Student: The target is an HPr family phosphocarrier protein from Clostridia.

Target sequence: MMKMRVKLSSPEDIRKFVEIASRYKQDMELMLGRYVVDAKSILGILSLDLSKPLDLVVSDYVDGLESDMSSFLAA

Starting minibinder: SIRLKKRLEFPGGIVIEEWYDDDSGRYFFFVKREDTDEIIGNGLLTDEELAELKDFLDSIPYSDDPDKAIKEKIEEIRRRRAQ

Tutor: All structures and binding changes here are computed predictions, not measurements.

Student: Is F30L+I39Y in the binder expected to enhance or reduce affinity?

Tutor: It is expected to reduce it greatly. F30, on strand 3, rests against the target's P11 and L50, while loop residue I39 meets its S9, L50 and S51. The mutant cannot be placed reliably. A smaller side chain at 30 or a bulkier one at 39 may spoil the fit.

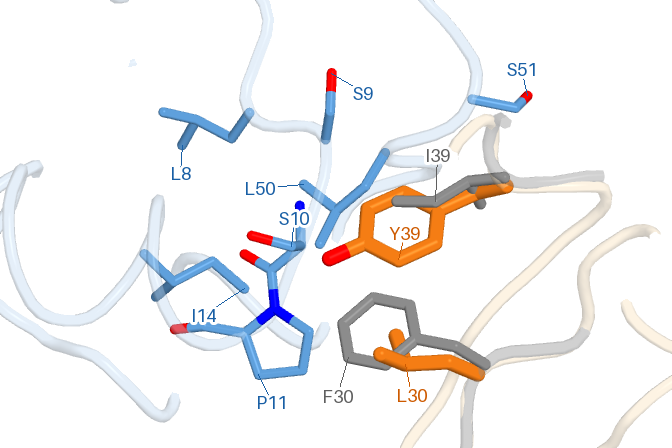
F30L+I39Y near target S9, P11, L50 and S51, with old side chains gray, new ones orange and target residues blue. Here and below, any dashes link polar atoms that lie close in one sampled model; the description keeps to bonds found in a majority of the models.

Student: How does D21V+F28L compare with the baseline, still the starting design?

Tutor: Its predicted affinity falls short. D21 only grazes target L43, but the F28 ring lies against target L46. No dependable pose emerges afterward. Leucine may cover that nonpolar surface less well, though D21V could also contribute.

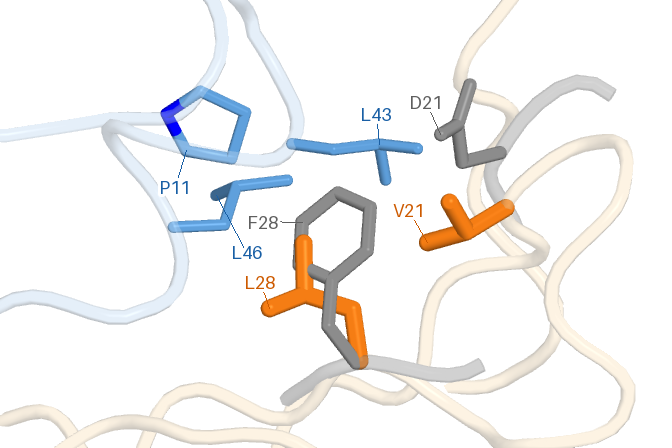
D21V+F28L beside target P11, L43 and L46.

Student: Is binding worse or better with K32L?

Tutor: Neither; it is predicted to be about the same, so K32 stays. Lysine has no stable target contact, and leucine just brushes target P11. Nearby, binder F30 trades target L50 for I14, and binder I39 trades target S51 for S10, apparently without net benefit.

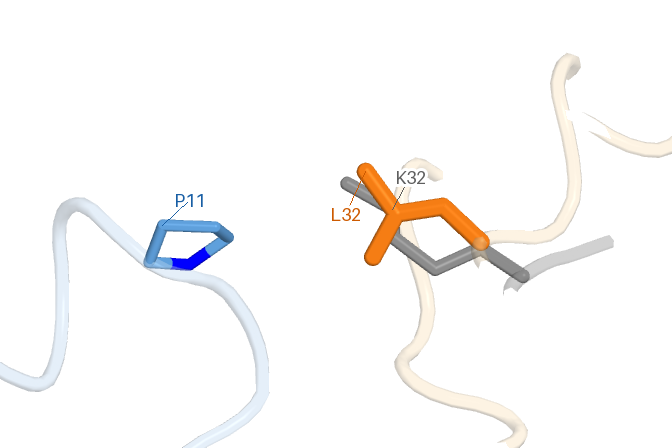
K32L beside target P11.

Student: Should I expect I16L to raise or lower affinity?

Tutor: It is expected to raise it, and this mutant becomes the baseline. Neither side chain at this strand 2 position makes lasting contact with the target, so the contacts do not explain the gain.

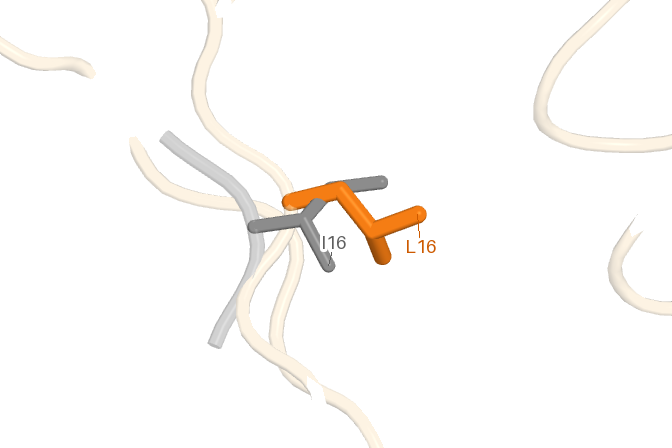
I16L, with no target residue near enough to show.

Student: How does I2L+L44E compare with that baseline?

Tutor: It is predicted to outperform it, and both changes are kept. On strand 1, L2 retains the target's P11 and I42 and adds L46, perhaps because its different branching suits that nonpolar patch. Loop position 44 loses a faint contact with target L43. Binder F28 swaps target P11 for L43, and binder N42 loses its hydrogen bond to the target's L46 backbone. Neither change can take sole credit.

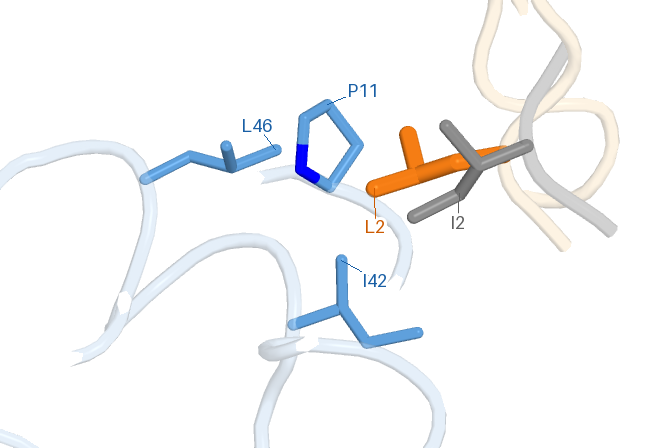
I2L among target P11, I42 and L46.

Student: Is binding worse or better with F30Y+K32L+N42A+E75A?

Tutor: Better, by prediction, and all four carry forward. The pose shifts. Y30 keeps target P11 and L46 but leaves L50, and L32 settles against target P11. On strand 4, A42 gives up asparagine's hydrogen bonds to the target's L48 and L50 backbone and sits against L46. Position 75 stays off the interface.

Elsewhere, binder I39 gains a backbone-to-backbone hydrogen bond with target S9, and binder R26 and F28 reach target L43 and I42, respectively. Binder L2 and W19 leave target P11, and L2 also leaves L46. The small alanine may permit this new seating, but its effect is not isolated.

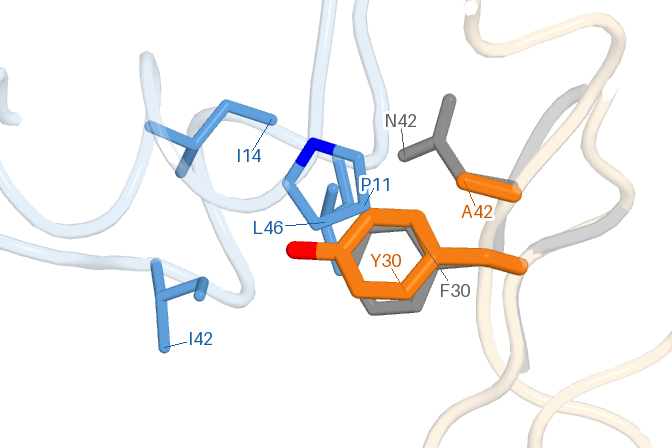
F30Y+N42A near target P11, I14, I42 and L46, with the old binder superimposed on the new pose.

Student: Is F28L+L32Y+I39N+E44A expected to enhance or reduce affinity?

Tutor: It is expected to reduce it sharply, leaving no trustworthy pose. In the baseline, F28 spans target I42, L43 and L46, and I39 contacts target S9, S10, P11, I14 and L50. L32 meets target P11, and E44 now meets target L43. Removing the ring and making position 39 polar plausibly weakens both main nonpolar patches at once.

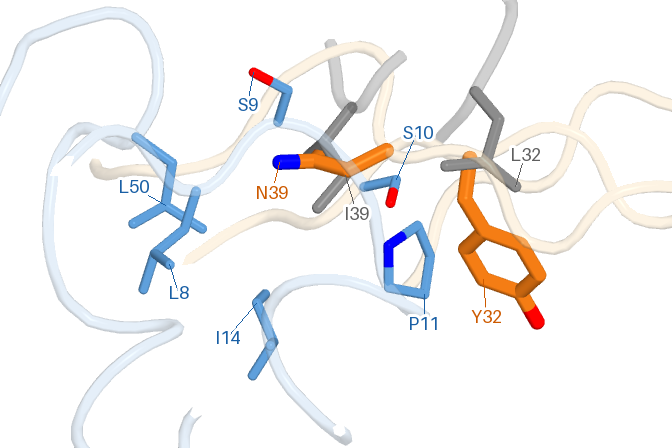
L32Y+I39N near target S9, P11, I14 and L50.

Student: How does R26H+A42I measure up to the baseline?

Tutor: It falls far short in predicted affinity. R26 lies along target L43 and A42 against target L46, whereas the mutant's placement is uncertain. Branched isoleucine may crowd a space suited to a methyl group, or histidine may lack arginine's reach.

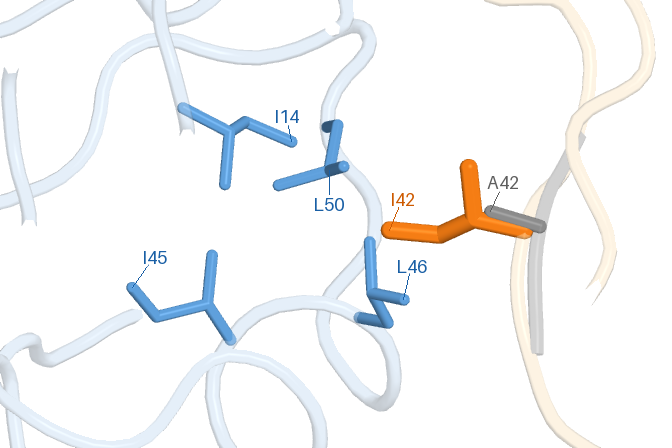
A42I overlaid on the earlier pose, near target I14, I45, L46 and L50.

Student: Does L32A+G43K+E44Q+K71R make binding worse or better?

Tutor: Much worse, in the prediction, with no reliable pose. Beforehand, L32 and E44 rest on target P11 and L43, while G43 and K71 skim target L46 and S51. Alanine may leave the proline uncovered, and lysine may not fit where glycine does.

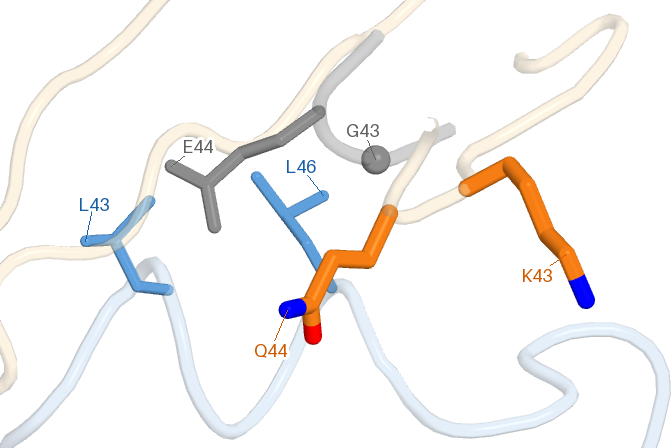
G43K+E44Q beside target L43 and L46.

Student: Is D37N+G41T+K71R expected to strengthen or weaken binding?

Tutor: It is expected to strengthen it, and all three join the baseline. N37 brushes target S9, S10 and P11 just as aspartate does, and position 41 still has no stable contact. On helix 2, R71 turns a glancing contact with target S51 into a fuller one. Arginine's longer reach may help, though the other changes could matter too.

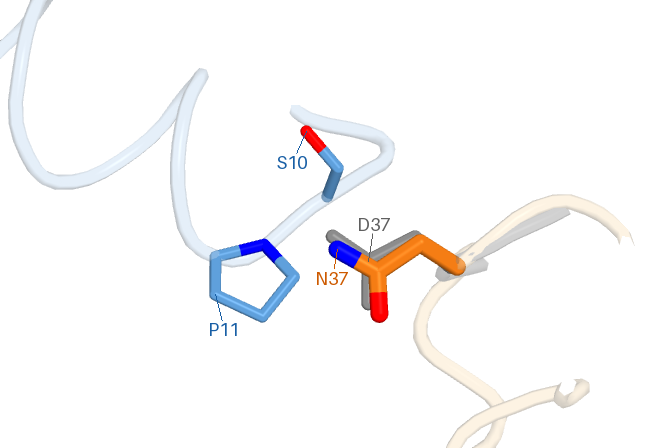
D37N beside target S10 and P11.

Student: How does D21W+F28D+I39L+E44D compare with this baseline?

Tutor: Its modelled affinity is far lower, and its pose is unresolved. D21 is marginal in the baseline, and E44 touches target L43. F28D puts a charge where the ring covers target I42, L43 and L46, which is probably costly. I39L also reshapes the side chain fitted against target P11, I14 and L50.

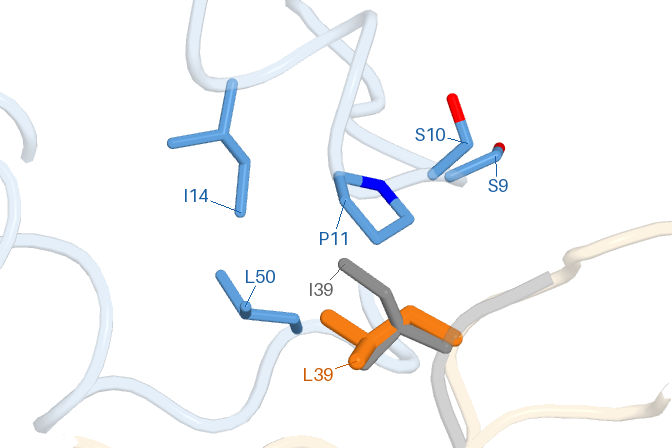
I39L overlaid on the earlier pose, near target S9, S10, P11, I14 and L50.

Student: Is binding worse or better with L2S+D21E+F28L+E44D?

Tutor: Far worse, as computed. Positions 2 and 28 both lose target I42: S2 merely grazes target R15, and L28 keeps only target L43 and L46. E21 scarcely reaches target I42, D44 retains target L43, and binder R71 loses target S51. This suggests that covering the target's I42 with nonpolar side chains matters.

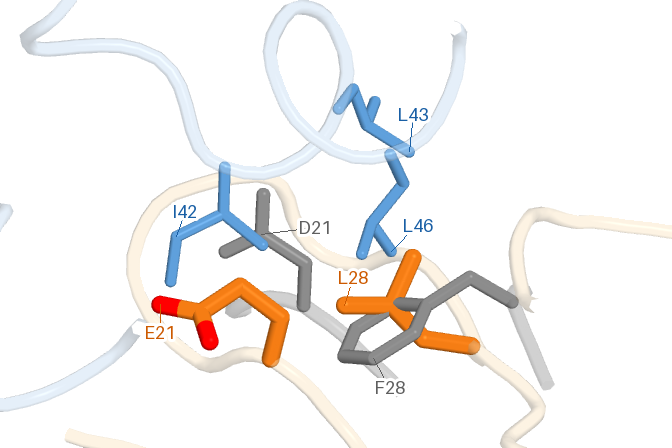
D21E+F28L beside target I42, L43 and L46.

Student: Is Y30F expected to enhance or reduce affinity?

Tutor: It is expected to reduce it. Phenylalanine keeps target P11 and L46 and adds I14, while binder W19 gains target P11 and E12. However, binder R26, A42 and R71 lose their respective contacts with target L43, L46 and S51. Only a hydroxyl is removed, so I infer that it helps seat the wider interface.

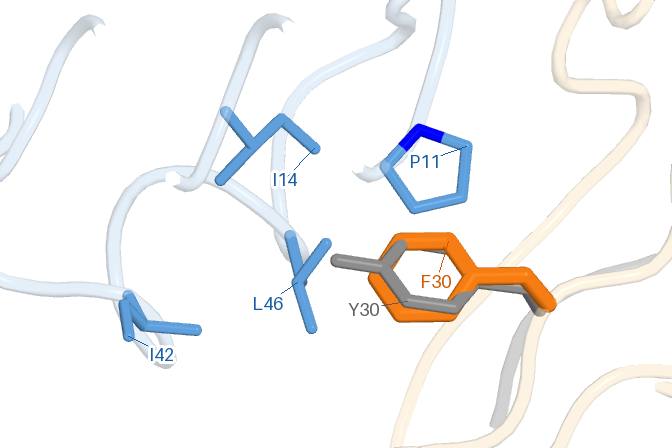
Y30F among target P11, I14, I42 and L46.

Student: Where does R78G stand against the baseline?

Tutor: Far below it in predicted affinity. R78, on helix 2, only brushes target L46, and glycine makes no lasting contact. That small loss hardly explains the drop. Glycine's flexibility may destabilize the helix.

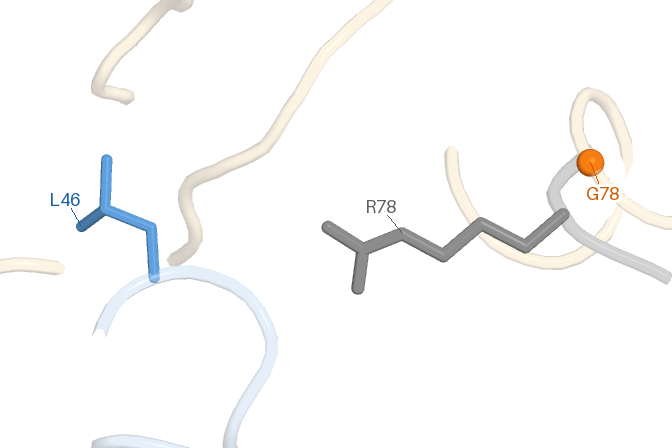
R78G beside target L46.

Student: Is binding worse or better with Y20F?

Tutor: Neither; the prediction is essentially unchanged, and Y20 stays. Neither ring at this strand 2 position engages the target steadily, so this hydroxyl seems dispensable.

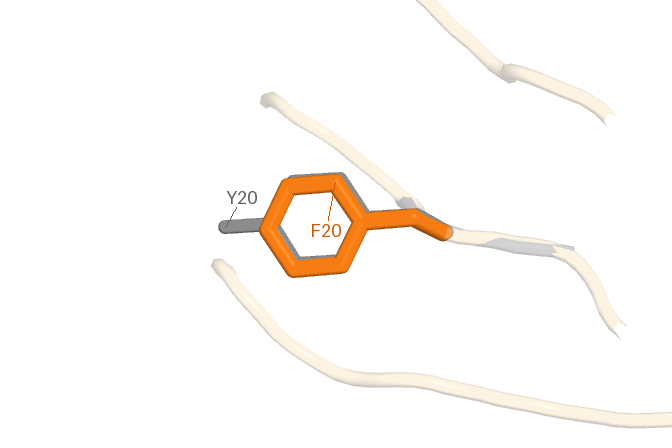
Y20F, with no target residue near enough to show.

Student: Should R26E+F28T+E38M raise or lower affinity?

Tutor: It is expected to lower it greatly, with no convincing pose. In the baseline, R26 and F28 share target L43, while E38 only skims target S9. Threonine is probably too small to replace the ring across target I42, L43 and L46, and the charge reversal at 26 may add to the cost.

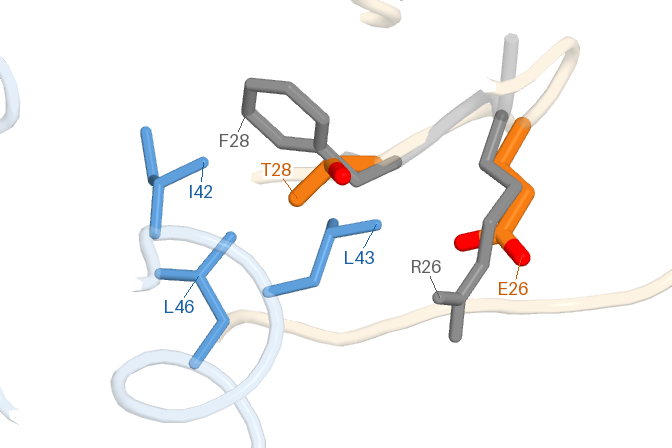
R26E+F28T overlaid on the earlier pose, near target I42, L43 and L46.

Student: How does G12A+Y30F compare with the baseline?

Tutor: It is predicted to fall short. Loop position 12 stays off the interface, and F30 again adds target I14. Binder W19 and D21 gain target P11 and I42, but binder R26 and R71 again lose target L43 and S51. The resemblance to Y30F alone points to the missing hydroxyl.

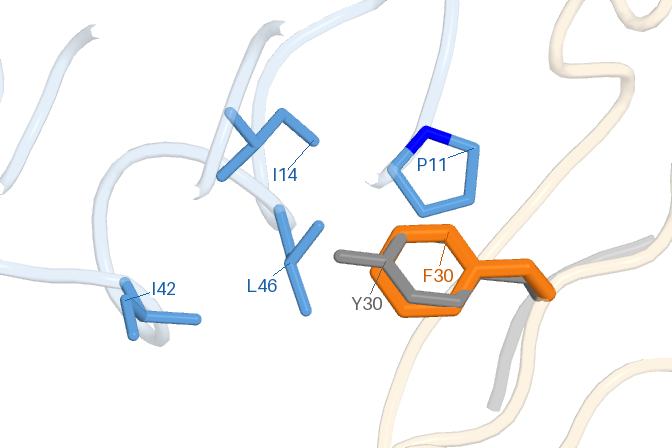
Y30F near target P11, I14, I42 and L46.

Student: Which design is best overall?

Tutor: The one carrying I2L+I16L+F30Y+K32L+D37N+G41T+N42A+L44E+K71R+E75A. It is predicted to bind far better than the start, with a confidently modelled interface.

Final sequence: SLRLKKRLEFPGGIVLEEWYDDDSGRYFFYVLREDTNEIITAGELTDEELAELKDFLDSIPYSDDPDKAIREKIAEIRRRRAQ

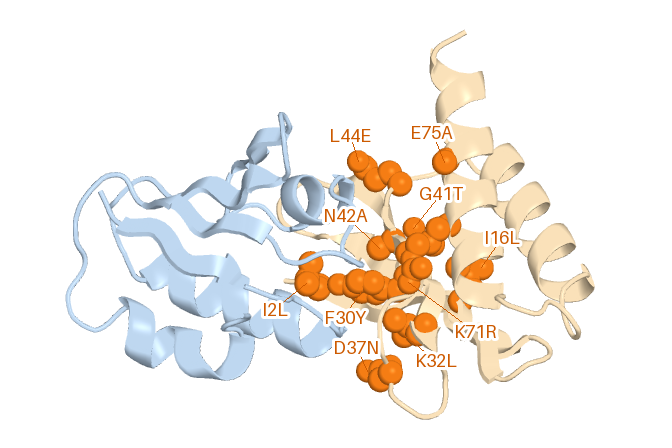
The final complex, with the target pale blue, the binder pale orange and side chains that differ from the start as orange spheres.

Student: What does this target want from a binder?

Tutor: The predictions favor covering two largely nonpolar patches. For the target's I42, L43 and L46, they favor an aromatic F28 on the binder, surrounded by L2, a small A42 and the long side chains of R26 and E44. For the target's P11, I14 and L50, they favor a branched, nonpolar I39, whose backbone also bonds to target S9, with binder L32 helping to cover the proline. Binder Y30 bridges the patches and does better than phenylalanine in this setting, while R71 reaches target S51.

They disfavor removing the binder's Y30 hydroxyl or putting glycine at 78. With less certainty, because these changes come in combinations, they also argue against smaller or charged residues at 28, replacing I39, a polar residue at 2, and added bulk at 42 or 43.